# Mutations in an antibody Fv modelled against mouse SMOC1

The target is the thyroglobulin type-1 domain of mouse SPARC-related modular calcium-binding protein 1 (SMOC1).

Target sequence: QSKCRLERAQALEQAKKPQEAVFVPECGEDGSFTQVQCHTYTGYCWCVTPDGKPISGSSVQNKTPVC

Starting Fv, numbered sequentially along each chain: VH: QVQLVQSGAEVKKPGASVKVSCKASGYTFTNHLMNWVRQATGQGLEWMGWIMTKFGIAGYAQKFQGRVTMTRNTSISTAYMELSSLRSEDTAVYYCARGIFHGNHLIMDYWGQGTTVTVSS VL: QSVLTQPPSVSAAPGQKVTISCSGSSSNIGRYRVSWYQQLPGTAPKLLIYDNNKRPSGIPDRFSGSKSGTSATLGITGLQTGDEADYYCGTNAGRNAGTSVFGGGTKLTVL

Here is the predicted structure of the unmutated complex.
Amino acid sequence: QSKCRLERAQALEQAKKPQEAVFVPECGEDGSFTQVQCHTYTGYCWCVTPDGKPISGSSVQNKTPVC
Amino acid sequence: QVQLVQSGAEVKKPGASVKVSCKASGYTFTNHLMNWVRQATGQGLEWMGWIMTKFGIAGYAQKFQGRVTMTRNTSISTAYMELSSLRSEDTAVYYCARGIFHGNHLIMDYWGQGTTVTVSS
Amino acid sequence: QSVLTQPPSVSAAPGQKVTISCSGSSSNIGRYRVSWYQQLPGTAPKLLIYDNNKRPSGIPDRFSGSKSGTSATLGITGLQTGDEADYYCGTNAGRNAGTSVFGGGTKLTVL
Repeated sequence: QSKCRLERAQALEQAKKPQEAVFVPECGEDGSFTQVQCHTYTGYCWCVTPDGKPISGSSVQNKTPVC
Repeated sequence: QVQLVQSGAEVKKPGASVKVSCKASGYTFTNHLMNWVRQATGQGLEWMGWIMTKFGIAGYAQKFQGRVTMTRNTSISTAYMELSSLRSEDTAVYYCARGIFHGNHLIMDYWGQGTTVTVSS
Repeated sequence: QSVLTQPPSVSAAPGQKVTISCSGSSSNIGRYRVSWYQQLPGTAPKLLIYDNNKRPSGIPDRFSGSKSGTSATLGITGLQTGDEADYYCGTNAGRNAGTSVFGGGTKLTVL
């Protein structure tokens, strides 16, 4: 199972706890991290490398960043 | 038990910068946001922003945009707030506060002891 | 000028009750749940009420909260001298929960 799918499954399990600020990563059909990742509750989105590392300076609120 | 322990008091001159630390214990540091809130003497609470500790991504209140930087070091469970170009009106107690979401709103459930920053000539 | 409006002070005798109001708008209290924070003299704020009306563990049931429309209310019954503190309402603002806002605070005096 890909890194992204494993992290997503763990995050979804943690999201059952209503008091945690849980980030759920978005994975492509091939199991890689999609280029744009978003935090649902804050409306911030950012760019990531294929292995899911945030790209410095890429975050924006209420918009999709250009990666 | 959740604890947030902040760095000690600072005295600064106008135009300088200050960096306040907030060391967390008793919970998984990367599972929560960290907020920074300040309070000038005799005044109310003023939210400055937050940082997603897992990723180092921060959101700032508009008033502080351009002067504040929030960072963290996950290996030592410590969050930082740096405020630059200090003015006398930045004299305040600065608090870190752990953020959790309950539904679609942010709650600050544990607070640090506060760090007094005094800006004077 | 705080986004959320609270009376600057309230007072009552020991054993009495008080309410503290918090007035906002459709973009904050009308959209998001309200929390209340107690700040005893010389100390950091402490979470007192969350989700409009819920108490964290250790907060006695003489503290209560409610929300109606764009306003919230903190109720305190059986006032004790140890309740003298500043009380702040807090919530979120805007299209998402990325911005937090506080009321201006209310000083409670127990006479």

All structures and outcomes here are computed predictions, not laboratory measurements.

## The heavy-chain loops

Round 1 builds heavy-chain p.Phe55Asn/p.Phe101Gln/p.His102Arg from the starting design, and the variant is predicted to bind neither more nor less strongly. Polar side chains replace rings in CDR-H2 and CDR-H3, but neither Fv can be placed reliably on the target. The starting design remains the parent, meaning the best design so far.

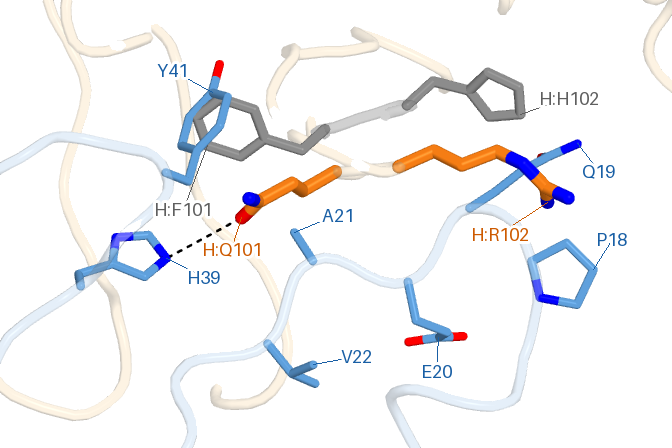
Heavy-chain p.Phe101Gln/p.His102Arg near target Pro18 to Val22, His39 and Tyr41, with old side chains gray, new ones orange and target residues blue. Dashes in these pictures mark polar contacts in a single prediction; the discussion ignores those that don't recur across predictions.

In round 2, heavy-chain p.His32Phe/p.Asn104Tyr is likely a wash. Added aromatic surface in CDR-H1 and CDR-H3 leaves the binding mode unresolved, and the parent stays.

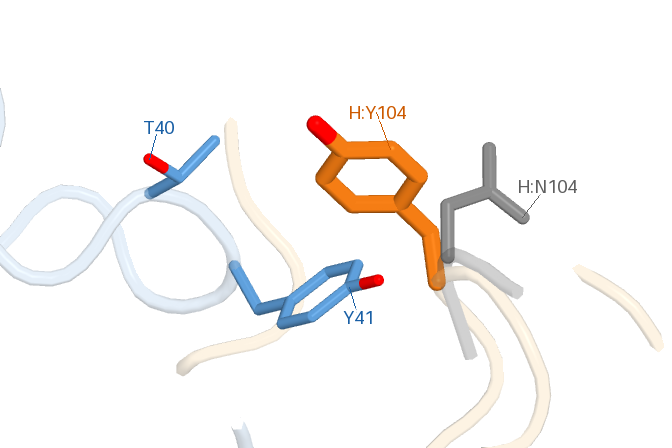
Heavy-chain p.Asn104Tyr with target Thr40 and Tyr41.

In round 3, heavy-chain p.His32Phe/p.Leu33Phe/p.Asn104Tyr is predicted to benefit binding. A defined complex emerges, with heavy-chain Phe32 against target Glu20, heavy-chain Phe33 against target His39 and Thr42, and heavy-chain Tyr104 against target Tyr41. Only p.Leu33Phe separates this variant from that of round 2, suggesting that a flat ring fits this patch better than a branched leucine. All three mutations carry forward.

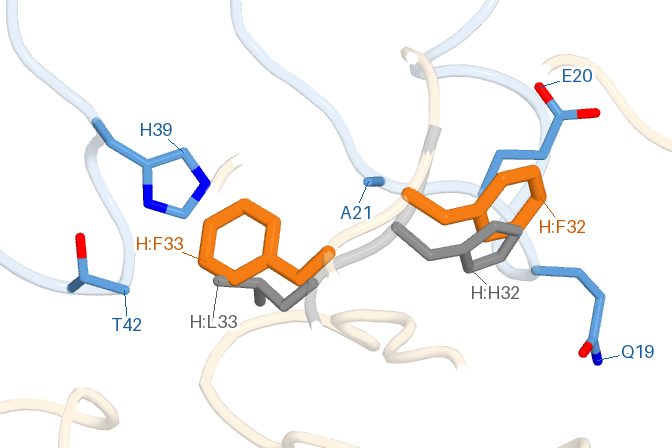
Heavy-chain p.His32Phe/p.Leu33Phe with target Glu20, Ala21, His39 and Thr42.

## CDR-H2 and the neighbouring loops

Round 4 sets heavy-chain p.Trp50Thr with light-chain p.Asn96Ser against the parent: the variant is predicted to bind far more weakly. In the parent, heavy-chain Trp50 in CDR-H2 covers target Thr42 and Tyr44, while light-chain Asn96 in CDR-L3 meets the same threonine. Shortening both may strip away this shared packing, and the variant has no dependable placement.

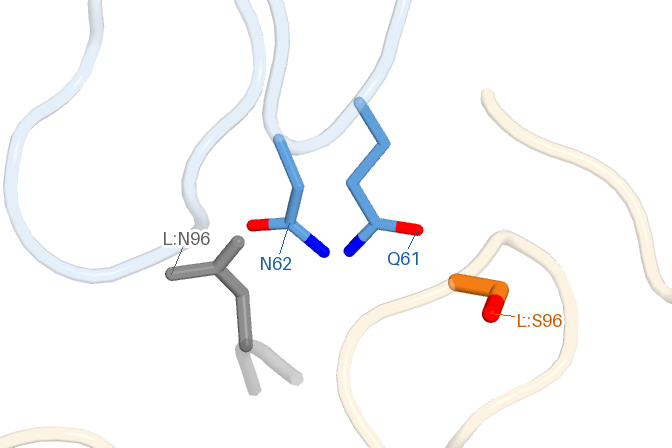
Light-chain p.Asn96Ser near target Gln61 and Asn62, with the parent overlaid on the variant's pose.

In round 5, heavy-chain p.Tyr104Glu raises predicted affinity. Glutamate lies against target Tyr41 as tyrosine did, so this CDR-H3 site apparently needs no ring. Light-chain Asn96 gains hydrogen bonds to target Gln61 and the target Thr42 backbone, and light-chain Ala97 settles against target Tyr41, although heavy-chain Asn31 loses its backbone bond to target Ala21. The benefit may therefore come indirectly, through closer seating of CDR-L3. This variant becomes the parent.

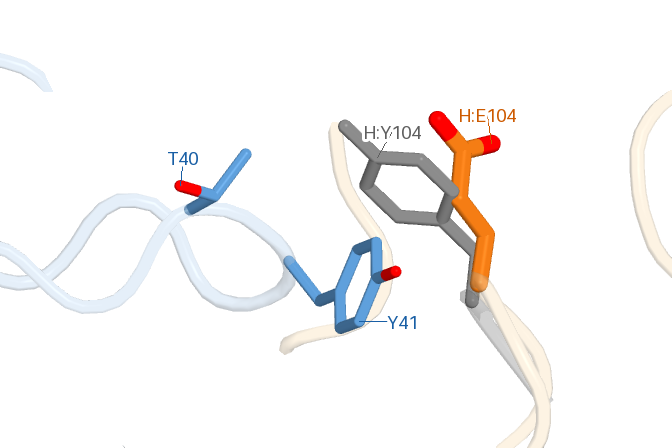
Heavy-chain p.Tyr104Glu with target Thr40 and Tyr41.

If tested, the round 6 mutation, heavy-chain p.Gly103Met, is expected to come out level with the parent. This CDR-H3 glycine only grazes target Tyr41, and methionine finds no lasting partner. Heavy-chain Asn31 regains its backbone bond, perhaps offsetting packing lost by heavy-chain Ile100 and light-chain Ala97. Glycine is retained.

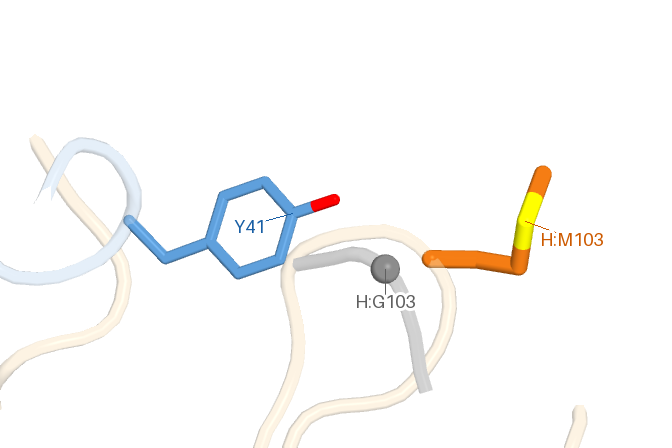
Heavy-chain p.Gly103Met with target Tyr41.

Round 7 builds heavy-chain p.Phe33Ser/p.Trp50Ala with light-chain p.Ala97Leu from the parent, giving a much weaker predicted binder. The rings covering target His39, Thr42 and Tyr44 are removed, the CDR-L3 residue backbone-bonded to target Tyr41 grows, and no credible complex remains. Lost aromatic packing is a plausible cause, though the mutations cannot be separated here.

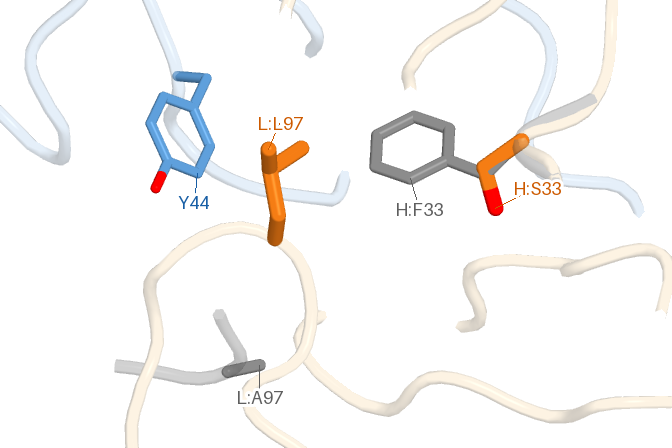
Light-chain p.Ala97Leu and heavy-chain p.Phe33Ser with target Tyr44, the parent overlaid on the variant's pose.

In round 8, heavy-chain p.Phe55Val/p.Phe101Gln is likely an improvement. The CDR-H2 valine keeps hydrophobic contact with target Phe23 and Trp46 but releases target Pro54. The CDR-H3 glutamine keeps target Thr42 but leaves target His39 and Tyr41. Heavy-chain Asn31 recovers its backbone bond to target Ala21, heavy-chain Phe33 trades target Thr42 for that alanine, and heavy-chain Glu104 leaves target Tyr41. Reduced bulk may let CDR-H1 sit closer. Both mutations carry forward, and neither can be credited alone.

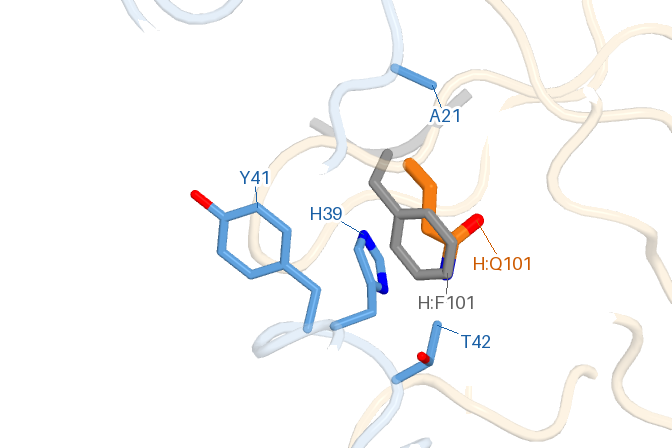
Heavy-chain p.Phe101Gln with target Ala21, His39, Tyr41 and Thr42.

In round 9, heavy-chain p.Phe32Asn/p.Val55Trp/p.Gly103Tyr is predicted to be severely detrimental to binding. The ring resting on target Glu20 disappears, while large rings replace the valine beside target Phe23 and Trp46 and the glycine near target Tyr41. Crowding may contribute, but the variant's placement is too uncertain to tell.

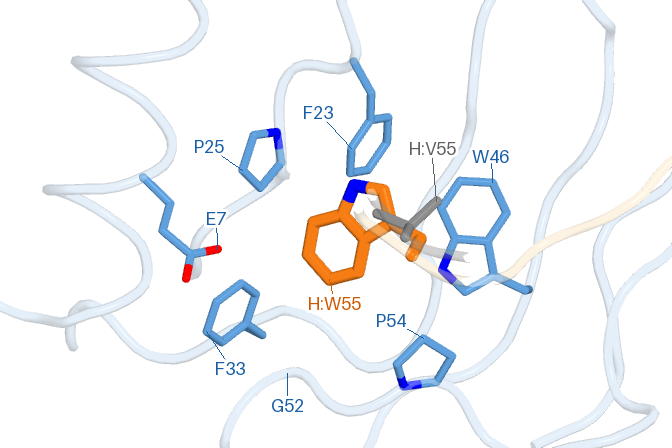
Heavy-chain p.Val55Trp with target Phe23, Pro25, Trp46 and Pro54.

## CDR-L3 and its surroundings

Round 10 compares light-chain p.Gly98Thr with the parent: modelled binding is weaker. The CDR-L3 glycine merely brushes target Tyr41, Thr42 and Gln61, whereas threonine presses on target Thr42 and hydrogen-bonds to target Gln61. However, light-chain Ala97 loses its backbone bond to target Tyr41, and heavy-chain Ile100 and Gln101 lose packing. Glycine may permit a loop shape that a β-branched residue disfavors.

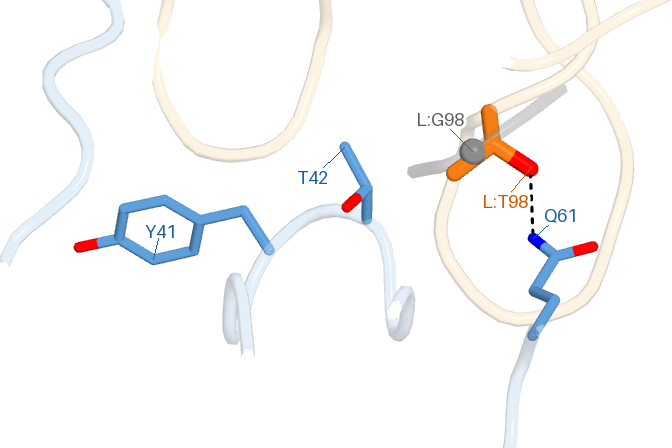
Light-chain p.Gly98Thr with target Tyr41, Thr42 and Gln61.

In round 11, light-chain p.Asn96Gly/p.Gly98Thr lowers computed affinity. Threonine again bonds to target Gln61, but removing the asparagine sacrifices a hydrogen bond to target Asn62 and close contact with target Thr42 and Gly43. A glycine two positions earlier apparently does not compensate for the threonine.

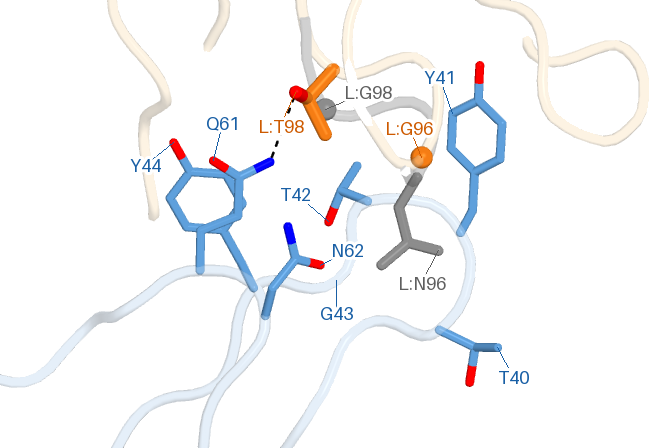
Light-chain p.Asn96Gly/p.Gly98Thr with target Thr40 to Tyr44, Gln61 and Asn62.

The round 12 variant, heavy-chain p.His102Gln/p.Gly103Trp, is expected to fall slightly behind the parent if tested. The CDR-H3 histidine hydrogen-bonds to the backbone of target Ala15. Glutamine instead rests on target Ala21 and Tyr41, and tryptophan also meets that tyrosine. The added packing may not quite repay the lost bond.

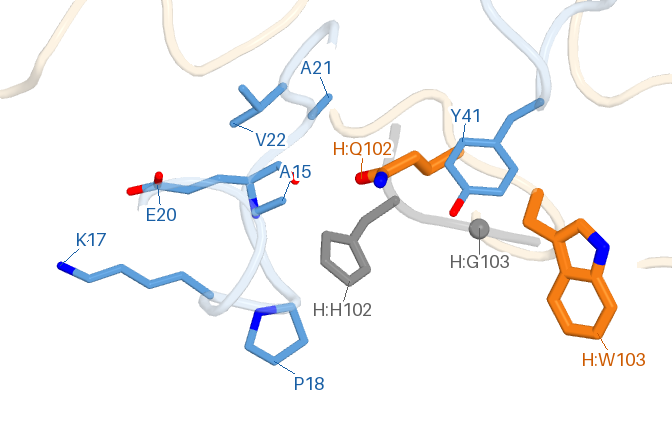
Heavy-chain p.His102Gln/p.Gly103Trp with target Ala15, Ala21 and Tyr41.

Built from the parent in round 13, heavy-chain p.Trp50Tyr/p.Val55Trp with light-chain p.Asn96Tyr is by far the weaker predicted binder. The mutations alter two side chains flanking target Thr42 and enlarge the one facing target Phe23 and Trp46, leaving no well-defined complex. Poor steric fit is possible. Heavy-chain Trp55 also appears in round 9, but neither round isolates it.

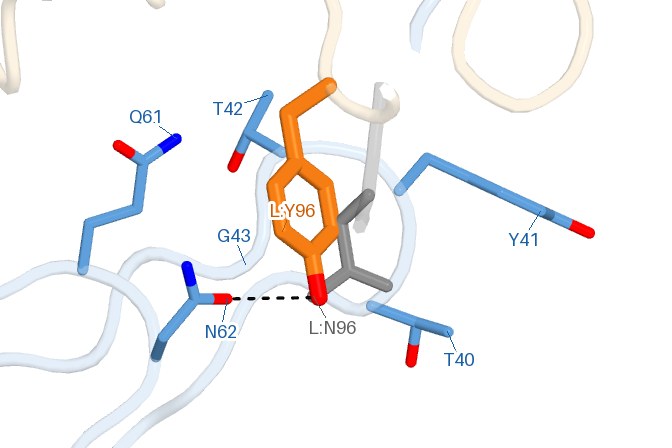
Light-chain p.Asn96Tyr with target Thr42, Gly43, Gln61 and Asn62.

In round 14, light-chain p.Ala97Asn is likely a setback. Asparagine preserves the backbone bond to target Tyr41, leans on that residue and adds a hydrogen bond to the target Thr42 backbone. The heavy chain also gains hydrogen bonds, though its Gln101 leaves target Thr42. These contacts do not explain the decline.

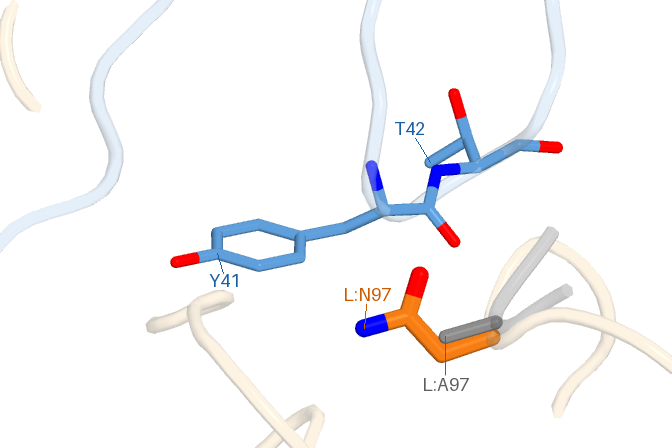
Light-chain p.Ala97Asn with target Tyr41 and Thr42.

## CDR-H1 and the CDR3 loops

In round 15, heavy-chain p.Asn31Tyr/p.Phe32Met/p.Gly103Val is predicted to be strongly detrimental to binding. Tyrosine keeps the backbone bond to target Ala21 and reaches target Gln14, but loses asparagine's hydrogen bond to target Glu20. Methionine scarcely reaches that glutamate, which phenylalanine covered. The new valine meets target Tyr41, while heavy-chain Val55 leaves target Trp46. A looser hold on target Glu20 may be part of the cost.

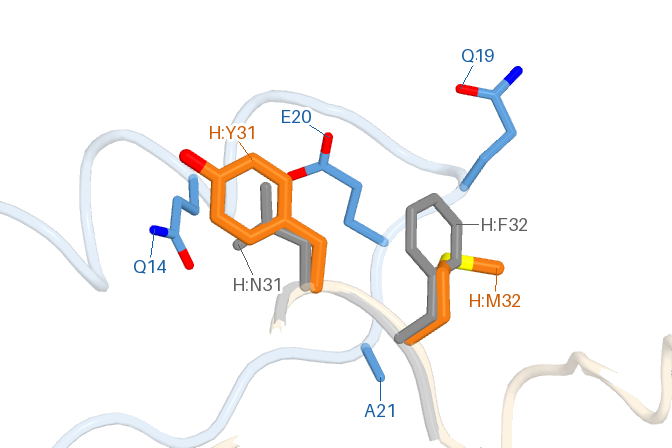
Heavy-chain p.Asn31Tyr/p.Phe32Met with target Gln14, Gln19, Glu20 and Ala21.

Round 16 sets heavy-chain p.Asn31Leu/p.Ile100Thr/p.His102Tyr against the parent: predicted binding is far weaker. Leucine cannot supply the side-chain hydrogen bond to target Glu20, and tyrosine lies on target Pro18 and Gln19 instead of bonding to target Ala15. Threonine touches target Gln19 as isoleucine did. The lost polar anchors plausibly outweigh new contacts made by heavy-chain Gln101.

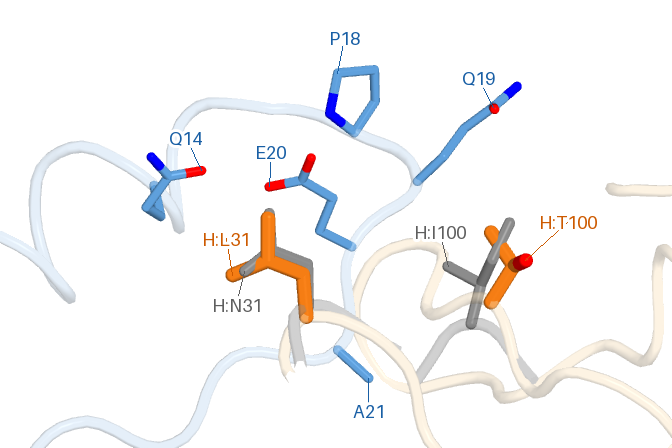
Heavy-chain p.Asn31Leu/p.Ile100Thr with target Gln14 and Pro18 to Ala21.

In round 17, heavy-chain p.Phe33Asn sharply lowers predicted affinity. Asparagine still reaches target Ala21 but not target His39, and heavy-chain Trp50 loses target Tyr44. Together with round 3, this single mutation suggests that the phenyl ring both covers the target histidine and supports neighbouring packing.

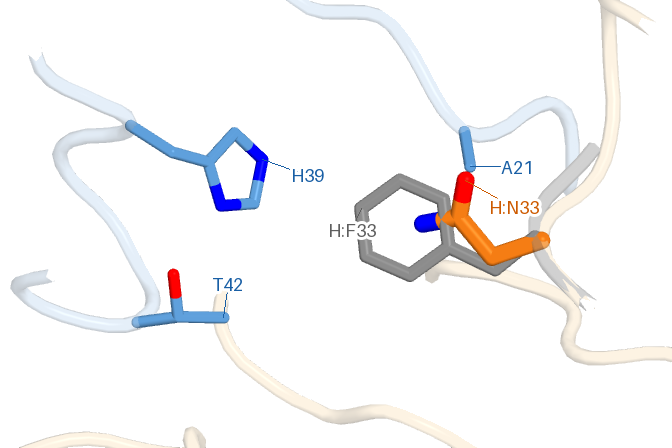
Heavy-chain p.Phe33Asn with target Ala21, His39 and Thr42.

If tested, the round 18 pairing of heavy-chain p.Gly103Val with light-chain p.Gly98Thr is expected to trail far behind the parent. Both glycines skim target Tyr41, and with β-branched replacements the Fv no longer docks convincingly. The drop exceeds that for threonine alone, implicating valine in this context. Because methionine is tolerated there in round 6, branching may matter more than size.

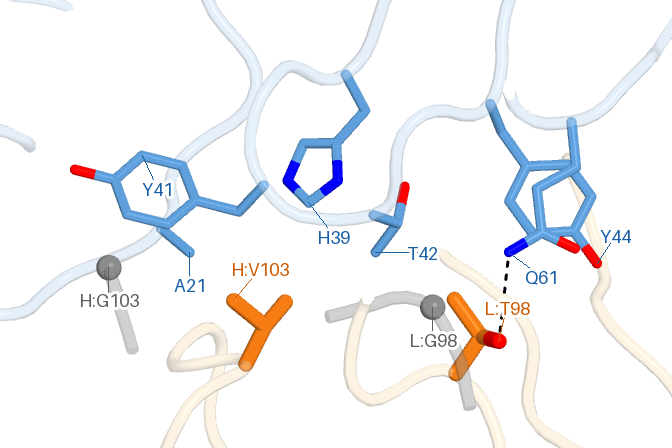
Light-chain p.Gly98Thr and heavy-chain p.Gly103Val with target His39, Tyr41, Thr42 and Gln61.

Round 19 builds heavy-chain p.Ile100Ser with light-chain p.Ala97Ile from the parent, and predicted binding is about equal. Serine still meets target Gln19, while the new isoleucine keeps the backbone bond to target Tyr41 and adds packing there and on target Thr42. Heavy-chain Phe33 exchanges target His39 for Thr42, and heavy-chain Gln101 moves from target Thr42 to Gln19 and Ala21. Gains and losses appear to balance, and the parent is retained.

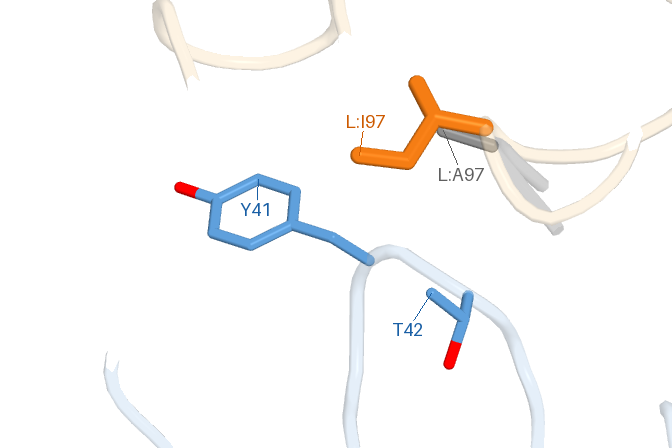
Light-chain p.Ala97Ile with target Tyr41 and Thr42.

## The interface as a whole

The best design is the round 8 variant, which differs from the start by heavy-chain p.His32Phe/p.Leu33Phe/p.Phe55Val/p.Phe101Gln/p.Asn104Glu. It is predicted to bind far better than the starting Fv, with moderate confidence in the modelled interface.

Final sequence: VH: QVQLVQSGAEVKKPGASVKVSCKASGYTFTNFFMNWVRQATGQGLEWMGWIMTKVGIAGYAQKFQGRVTMTRNTSISTAYMELSSLRSEDTAVYYCARGIQHGEHLIMDYWGQGTTVTVSS VL: QSVLTQPPSVSAAPGQKVTISCSGSSSNIGRYRVSWYQQLPGTAPKLLIYDNNKRPSGIPDRFSGSKSGTSATLGITGLQTGDEADYYCGTNAGRNAGTSVFGGGTKLTVL

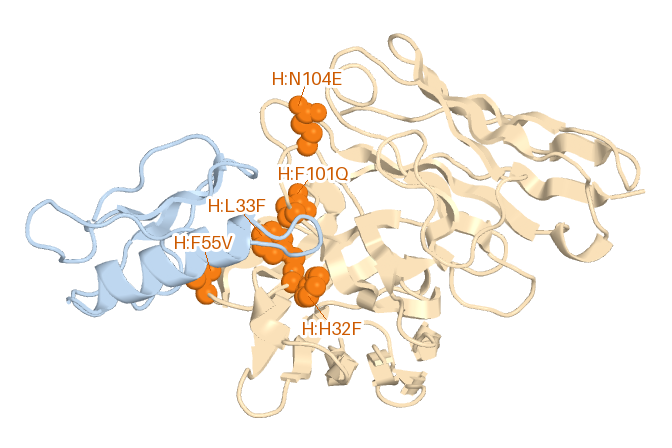
The whole final complex, with the target pale blue, the binder pale orange and side chains that differ from the start as orange spheres.

The predictions favor an aromatic centre. The clearest case is heavy-chain Phe33 against target Ala21 and His39. Heavy-chain Trp50 on target Thr42 and Tyr44 also appears important, although it is changed only in combinations. Nearby, heavy-chain Met52, Val55 and Ile57 surround target Trp46 with nonpolar, nonaromatic side chains.

Around this centre, the favored design makes specific polar contacts. Heavy-chain Asn31 bonds to target Glu20 and Ala21, with heavy-chain Phe32 alongside, and heavy-chain His102 bonds to target Ala15. Light-chain Asn96 bonds to target Asn62, and the light-chain Ala97 backbone to target Tyr41. The contacts of heavy-chain Ile100 and Gln101 seem more adaptable, and glutamate is preferred to tyrosine at heavy-chain position 104.

The predictions disfavor shrinking the central rings, asparagine at light-chain position 97, and threonine at light-chain position 98, especially with valine at heavy-chain position 103. Combined mutations also caution against tryptophan at heavy-chain position 55 and against trading polar anchors for bulk. Extra contacts alone are a poor guide to predicted affinity for this target.